Q: The target is a DUF2969 family protein from Enterococcus.

Target sequence: MAKKNKDIQVQIQDAQKQVNGKTIEVIQLVIGKKIIGELIPDGKNFQIFVDGNSLGAAKSLDDGIEAVIRNWNLHD

Starting minibinder sequence: SSLRARFRYLKKNGEYYLLVIIYDKKKKERTAFFFNLHGPPHISREELFEFFLEFGGLTKKEIEEVVSEYFQ

In silico complex, binder last:
């Protein structure tokens, strides 16, 4: 139970998804029970997805995590 | 130290937040924390330590590692 309403832990978890019968690896960012964004490794980069929309690519996992959280912070 | 940390100040609706991304090199796992600063984009060593202590989930040693990385 958080003591401050705006202090949030974001869980970062590996998962697999089926896309058109193909299994892909995704990295999910989760607050509570909600997936707030996903990162898909693509070579040395990470494709960024929020609510099914691409936000472009990040050059590192940490940059991708920041981008998802920045997007969530602006729109939620 | 087994933990690495990355820190970013973010702004939402006139409020400043601190994003901390912690990488545990032994477990190869990441966790992120998002703290409302309730003020300007500045945090003291003591304030950051207290945020992690109150939040829970990290040992005192782990908190000291993360805090030391921010201030060093």
């Amino acid at each position: 139970m958080a003591k401050k309403n705006k202090d949030i832990q974001v869980q970062i978890q590996d998962a697999q998804k089926q896309v058109n019968g193909k299994t892909i690896e995704v990295i999910q960012l989760v607050i509570g029970k909600k997936i707030i964004g996903e990162l898909i490794p693509d070579g040395k980069n990470f494709q960024i997805f929020v609510d099914g929309n691409s936000l472009g690519a990040a050059k590192s996992l940490d940059d991708g995590i920041e981008a998802v959280i920045r997007n969530w912070n602006l729109h939620d | 130290s087994s933990l690495r940390a990355r820190f970013r100040y973010l702004k939402k609706n006139g409020e400043y937040y601190l994003l901390v991304i912690i990488y545990d090199k032994k477990k190869k796992e990441r966790t992120a924390f998002f703290f409302n600063l309730h003020g300007p984009p500045h945090i003291s060593r003591e304030e950051l330590f207290e945020f992690f202590l109150e939040f829970g989930g990290l040992t005192k040693k782990e908190i000291e590692e993360v805090v030391s990385e921010y201030f060093q």

A: All structures here are computed, and every binding outcome is judged from those models rather than measured.

Q: What does T31V, in the binder's third strand, do?

A: Predicted affinity is essentially unchanged. Threonine only grazes target Q9, V10 and I12. Valine rests against Q9, but binder F55 loses its contact with that residue, and binder N36 loses its backbone hydrogen bond to target D7. The starting design remains the incumbent.

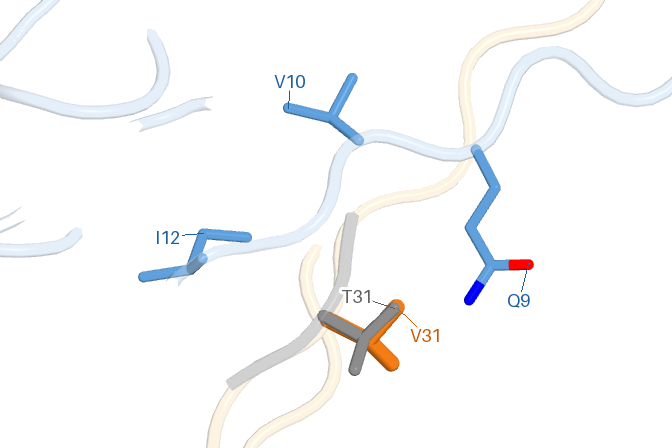
T31V beside target Q9, V10 and I12, with the old side chain gray, the new one orange and target residues blue. Throughout, dashed lines are the polar contacts of just the one model drawn; the text goes by what most predictions agree on, which may be fewer bonds.

Q: How about K11N in the first strand with I21H in the second?

A: The pair is expected to reduce affinity sharply, and the candidate has no reliable placement. In the incumbent, K11 makes no lasting target contact, while I21 lies against target D62 and I65. That makes I21H the likelier cause, though the effects are not separated.

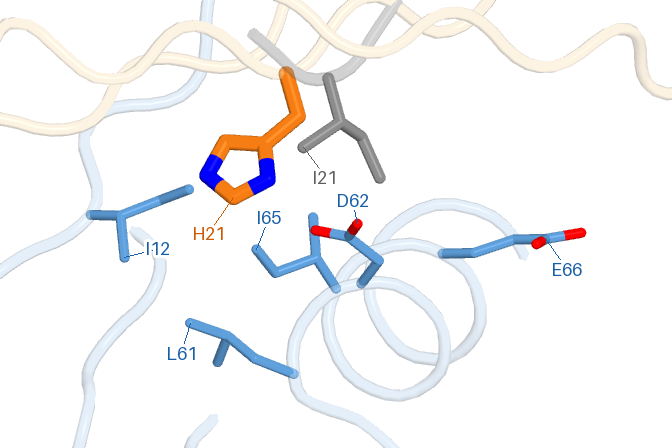
I21H among target I12, L61, D62, I65 and E66.

Q: And R6K with L19R, also in the first and second strands?

A: Predicted affinity falls steeply, leaving the binding geometry uncertain. Binder R6 originally forms salt bridges with target D63 and E66, and L19 sits against target E66 and I69. Lysine may lack arginine's reach, or a long, charged side chain may fit poorly in leucine's place.

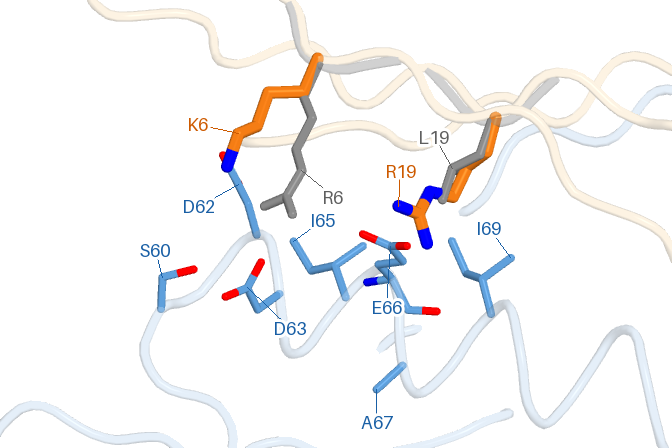
R6K and L19R, laid onto the incumbent's pose, near target D62, D63, E66 and I69.

Q: What if L19D is paired with F34W in the third strand?

A: This is a large predicted loss, with no dependable model of the complex. Binder L19 and F34 both touch target I69, and F34 also meets W72 and N73. Aspartate might be repelled by target E66, or tryptophan might crowd its site; this candidate cannot distinguish the two.

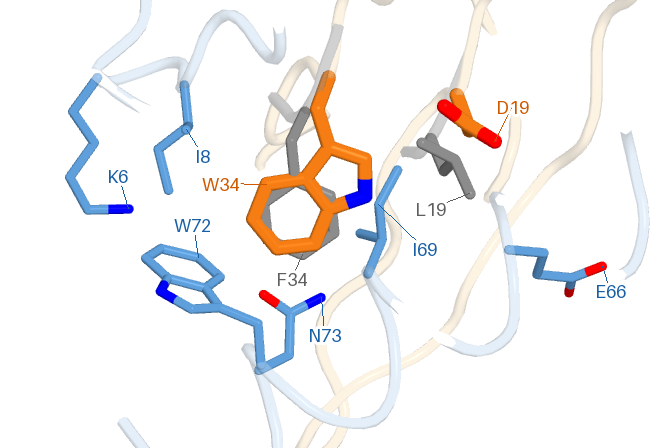
L19D and F34W with target I8, E66, I69, W72 and N73.

Q: Does R30K, in the third strand, matter?

A: It is predicted to be neutral. Lysine keeps arginine's packing against target I12 and L61 and its salt bridge to D62, suggesting that either long, positive side chain serves. Elsewhere, binder R6 loses its contacts with the target's acidic residues, while R8 gains a salt bridge to target D63. The mutation is not kept.

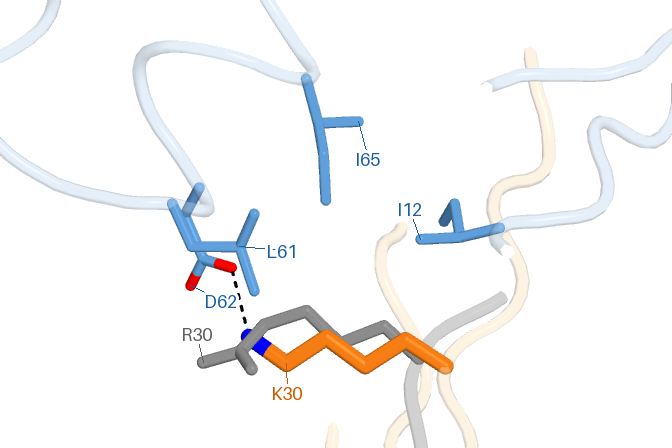
R30K next to target I12, L61, D62 and I65.

Q: What happens with L19H alone?

A: Predicted affinity decreases greatly, and the binder cannot be positioned with confidence. Leucine offers a nonpolar surface to target I69 and the carbon stem of E66. Histidine, arginine and aspartate are all more polar, which could explain why each appears in a much poorer candidate.

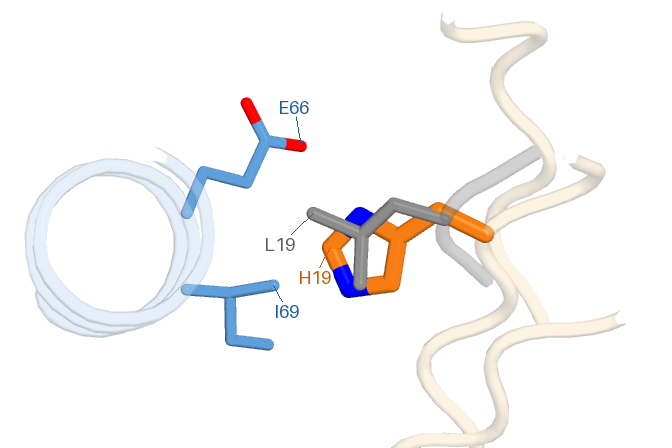
L19H facing target E66 and I69.

Q: And I21N alone?

A: It is predicted to be strongly deleterious. No trustworthy pose emerges, but polar asparagine is plausibly a poor substitute for isoleucine's hydrocarbon surface against target D62 and I65.

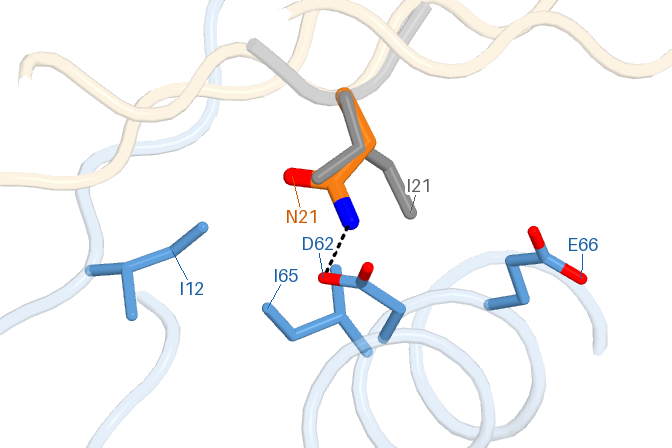
I21N near target I12, D62, I65 and E66.

Q: How does A32Y in the third strand fare with F51Q in the binder's helix?

A: Together they bring a large predicted loss and an unresolved binding mode. Binder A32 pairs backbone to backbone with target V10, where a tyrosine ring may have no room. F51 has no consistent target contact, although replacing it could disturb the binder's own fold.

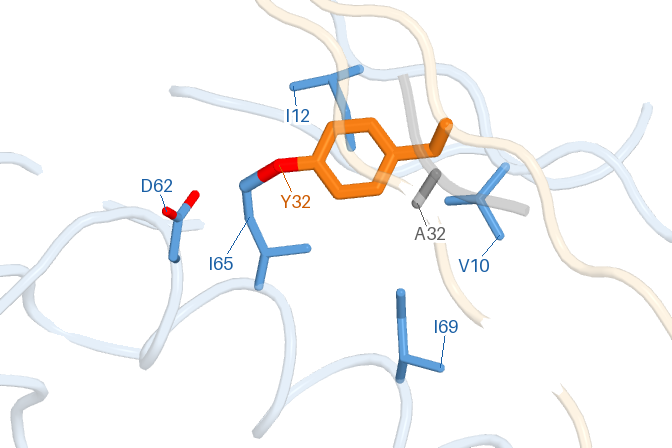
A32Y with target V10, I12, I65 and I69.

Q: What about F55M, in the same helix?

A: Predicted affinity holds about level, so the incumbent stays. Phenylalanine spans target D7, I8 and Q9, whereas methionine retains only Q9. The ring's wider coverage seems dispensable when another hydrophobic side chain replaces it.

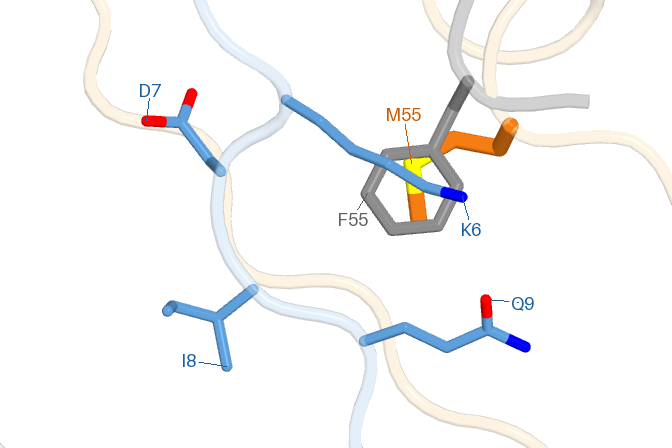
F55M alongside target K6, D7, I8 and Q9.

Q: Suppose F55N comes with R8Y in the first strand?

A: That combination is expected to reduce affinity, and its pose is uncertain. Tyrosine cannot reproduce binder R8's salt bridge to target E66, and asparagine offers little nonpolar surface to target D7 through Q9. Either change could be responsible.

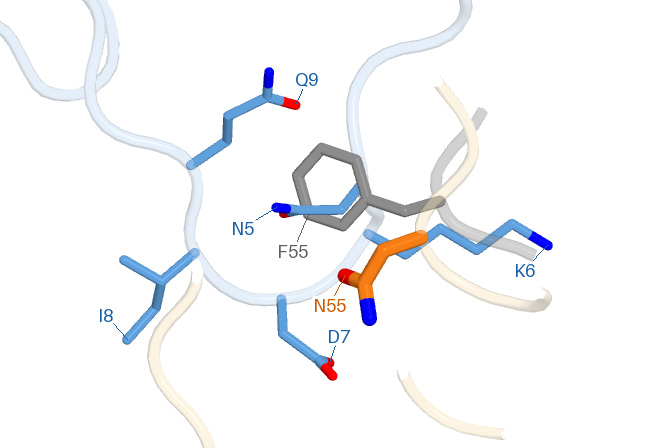
F55N beside target residues N5 through Q9.

Q: What does I21V do in the second strand?

A: Predicted affinity drops markedly, with no convincing bound arrangement. Valine is hydrophobic too, but one carbon smaller. Taken with the histidine and asparagine candidates, this suggests that fitting against target D62 and I65 depends on isoleucine's reach and shape as well as its nonpolar character.

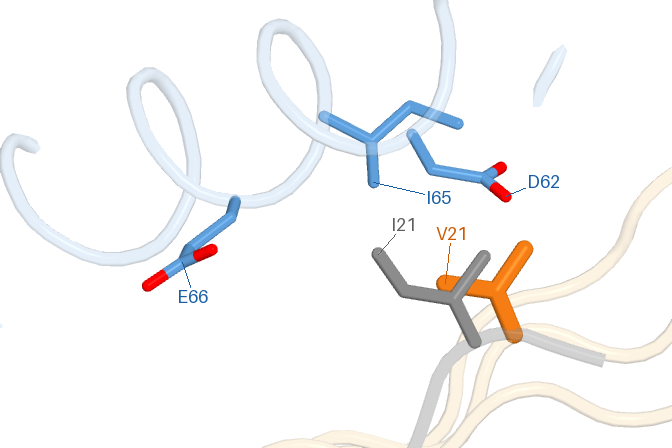
I21V opposite target D62, I65 and E66.

Q: And N36P in the third strand with P41K in a loop?

A: The result is a predicted loss, without a well-defined complex. Binder N36 hydrogen-bonds through its backbone to target D7, and proline, which is rigid and lacks an amide hydrogen, may disrupt that arrangement. P41 makes no persistent target contact, but its replacement could alter the loop.

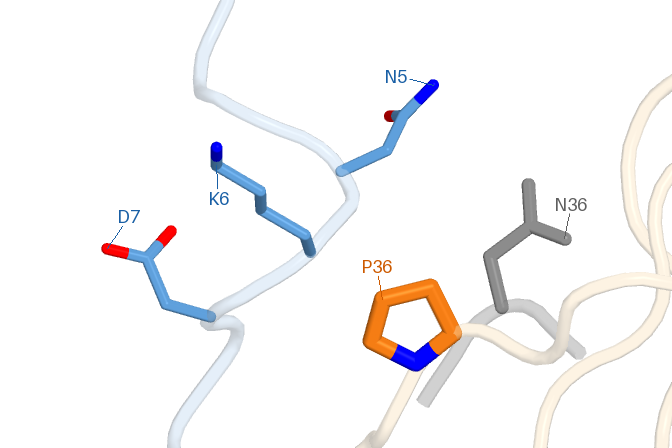
N36P near target N5, K6 and D7.

Q: How does F34W behave by itself?

A: It is predicted to be neutral and is not carried forward. Tryptophan preserves the backbone pairing with target I8 and contacts with W72 and N73, trading packing against I69 for I8. Binder N36 loses its hydrogen bond to target D7. This tolerance points to L19D as the main problem in the earlier pair.

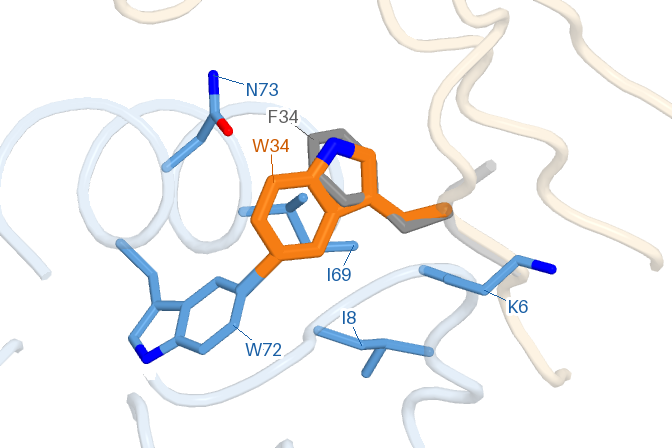
F34W among target I8, I69, W72 and N73.

Q: What about K12W, in the first strand?

A: Predicted affinity increases greatly, and this candidate becomes the incumbent. Lysine touches target N73 and hydrogen-bonds to its backbone. Tryptophan gives up that bond but lies across E66, R70 and N73, so its broad ring probably helps by covering more of the target helix. Binder R6 loses its contacts with the acidic patch, while R8 gains packing against target D62 and D63 and a salt bridge to D63.

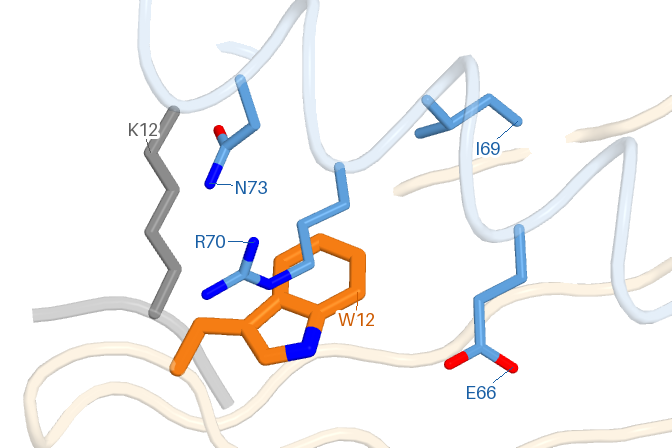
K12W with target E66, I69, R70 and N73, the old binder laid onto the new pose.

Q: With W12 in place, what follows from E15D in the second strand and P40K in a loop?

A: They give a predicted gain, and both are kept. Binder E15 has no stable target partner, whereas D15 forms a salt bridge with target K3, perhaps because the shorter side chain positions its charge better. Neither residue at binder position 40 steadily touches the target, but a contribution from P40K cannot be excluded.

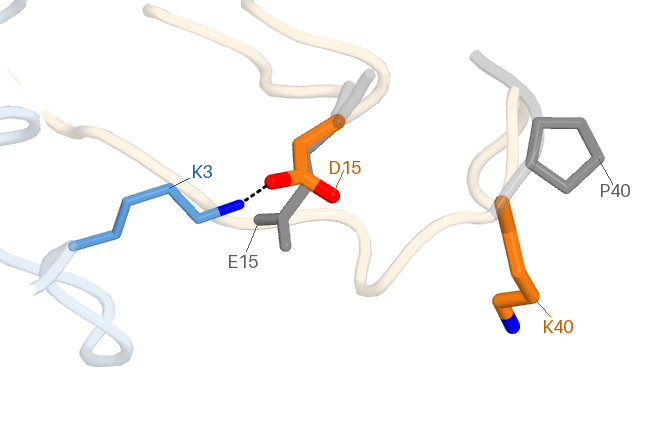
E15D and P40K, shown with target K3.

Q: And adding N36Y in the third strand with F51R in the helix?

A: These are expected to enhance affinity, and both join the incumbent. Y36 keeps the backbone hydrogen bond to target D7 and adds packing against N5 and K6. R51 forms a salt bridge with target D7, which phenylalanine only brushes. Either mutation may drive the gain. Binder N13 also gains a backbone hydrogen bond to target K3, and binder D15 and Y17 hydrogen-bond to target N5, while T31 loses its packing against target Q9.

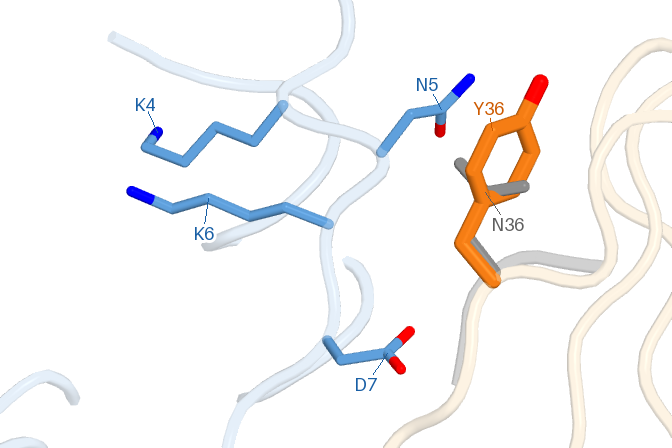
N36Y beside target K4, N5, K6 and D7.

Q: Which candidate is best overall?

A: The one carrying K12W, E15D, N36Y, P40K and F51R. Its predicted affinity is far above the starting design's, and its interface is modelled with confidence.

Final sequence: SSLRARFRYLKWNGDYYLLVIIYDKKKKERTAFFFYLHGKPHISREELFERFLEFGGLTKKEIEEVVSEYFQ

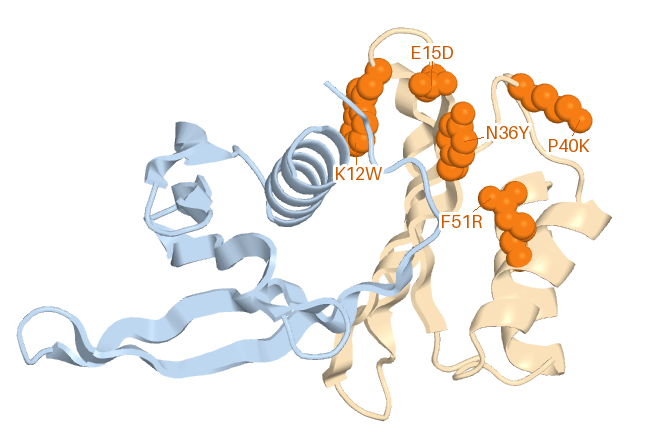
The final complex, with the target pale blue, the binder pale orange and side chains that differ from the start as orange spheres.

Q: What does this target want from a binder?

A: The predictions favor a binder strand whose backbone, at positions 30, 32 and 34, pairs with target I12, V10 and I8. Against the target helix, they favor leucine at binder position 19, isoleucine at 21, tryptophan at 12 and an aromatic ring at 34.

Around that core, they favor positive side chains at binder positions 6, 8 and 30, near target D62, D63 and E66, and a hydrophobic one at 55. Binder D15, Y36 and R51 appear to suit the target's K3 to D7 stretch, though each is supported only as part of a pair.

The predictions argue against polar or charged residues at binder positions 19 and 21, and even against shortening 21 to valine. Less certainly, they disfavor bulk at 32 and proline at 36.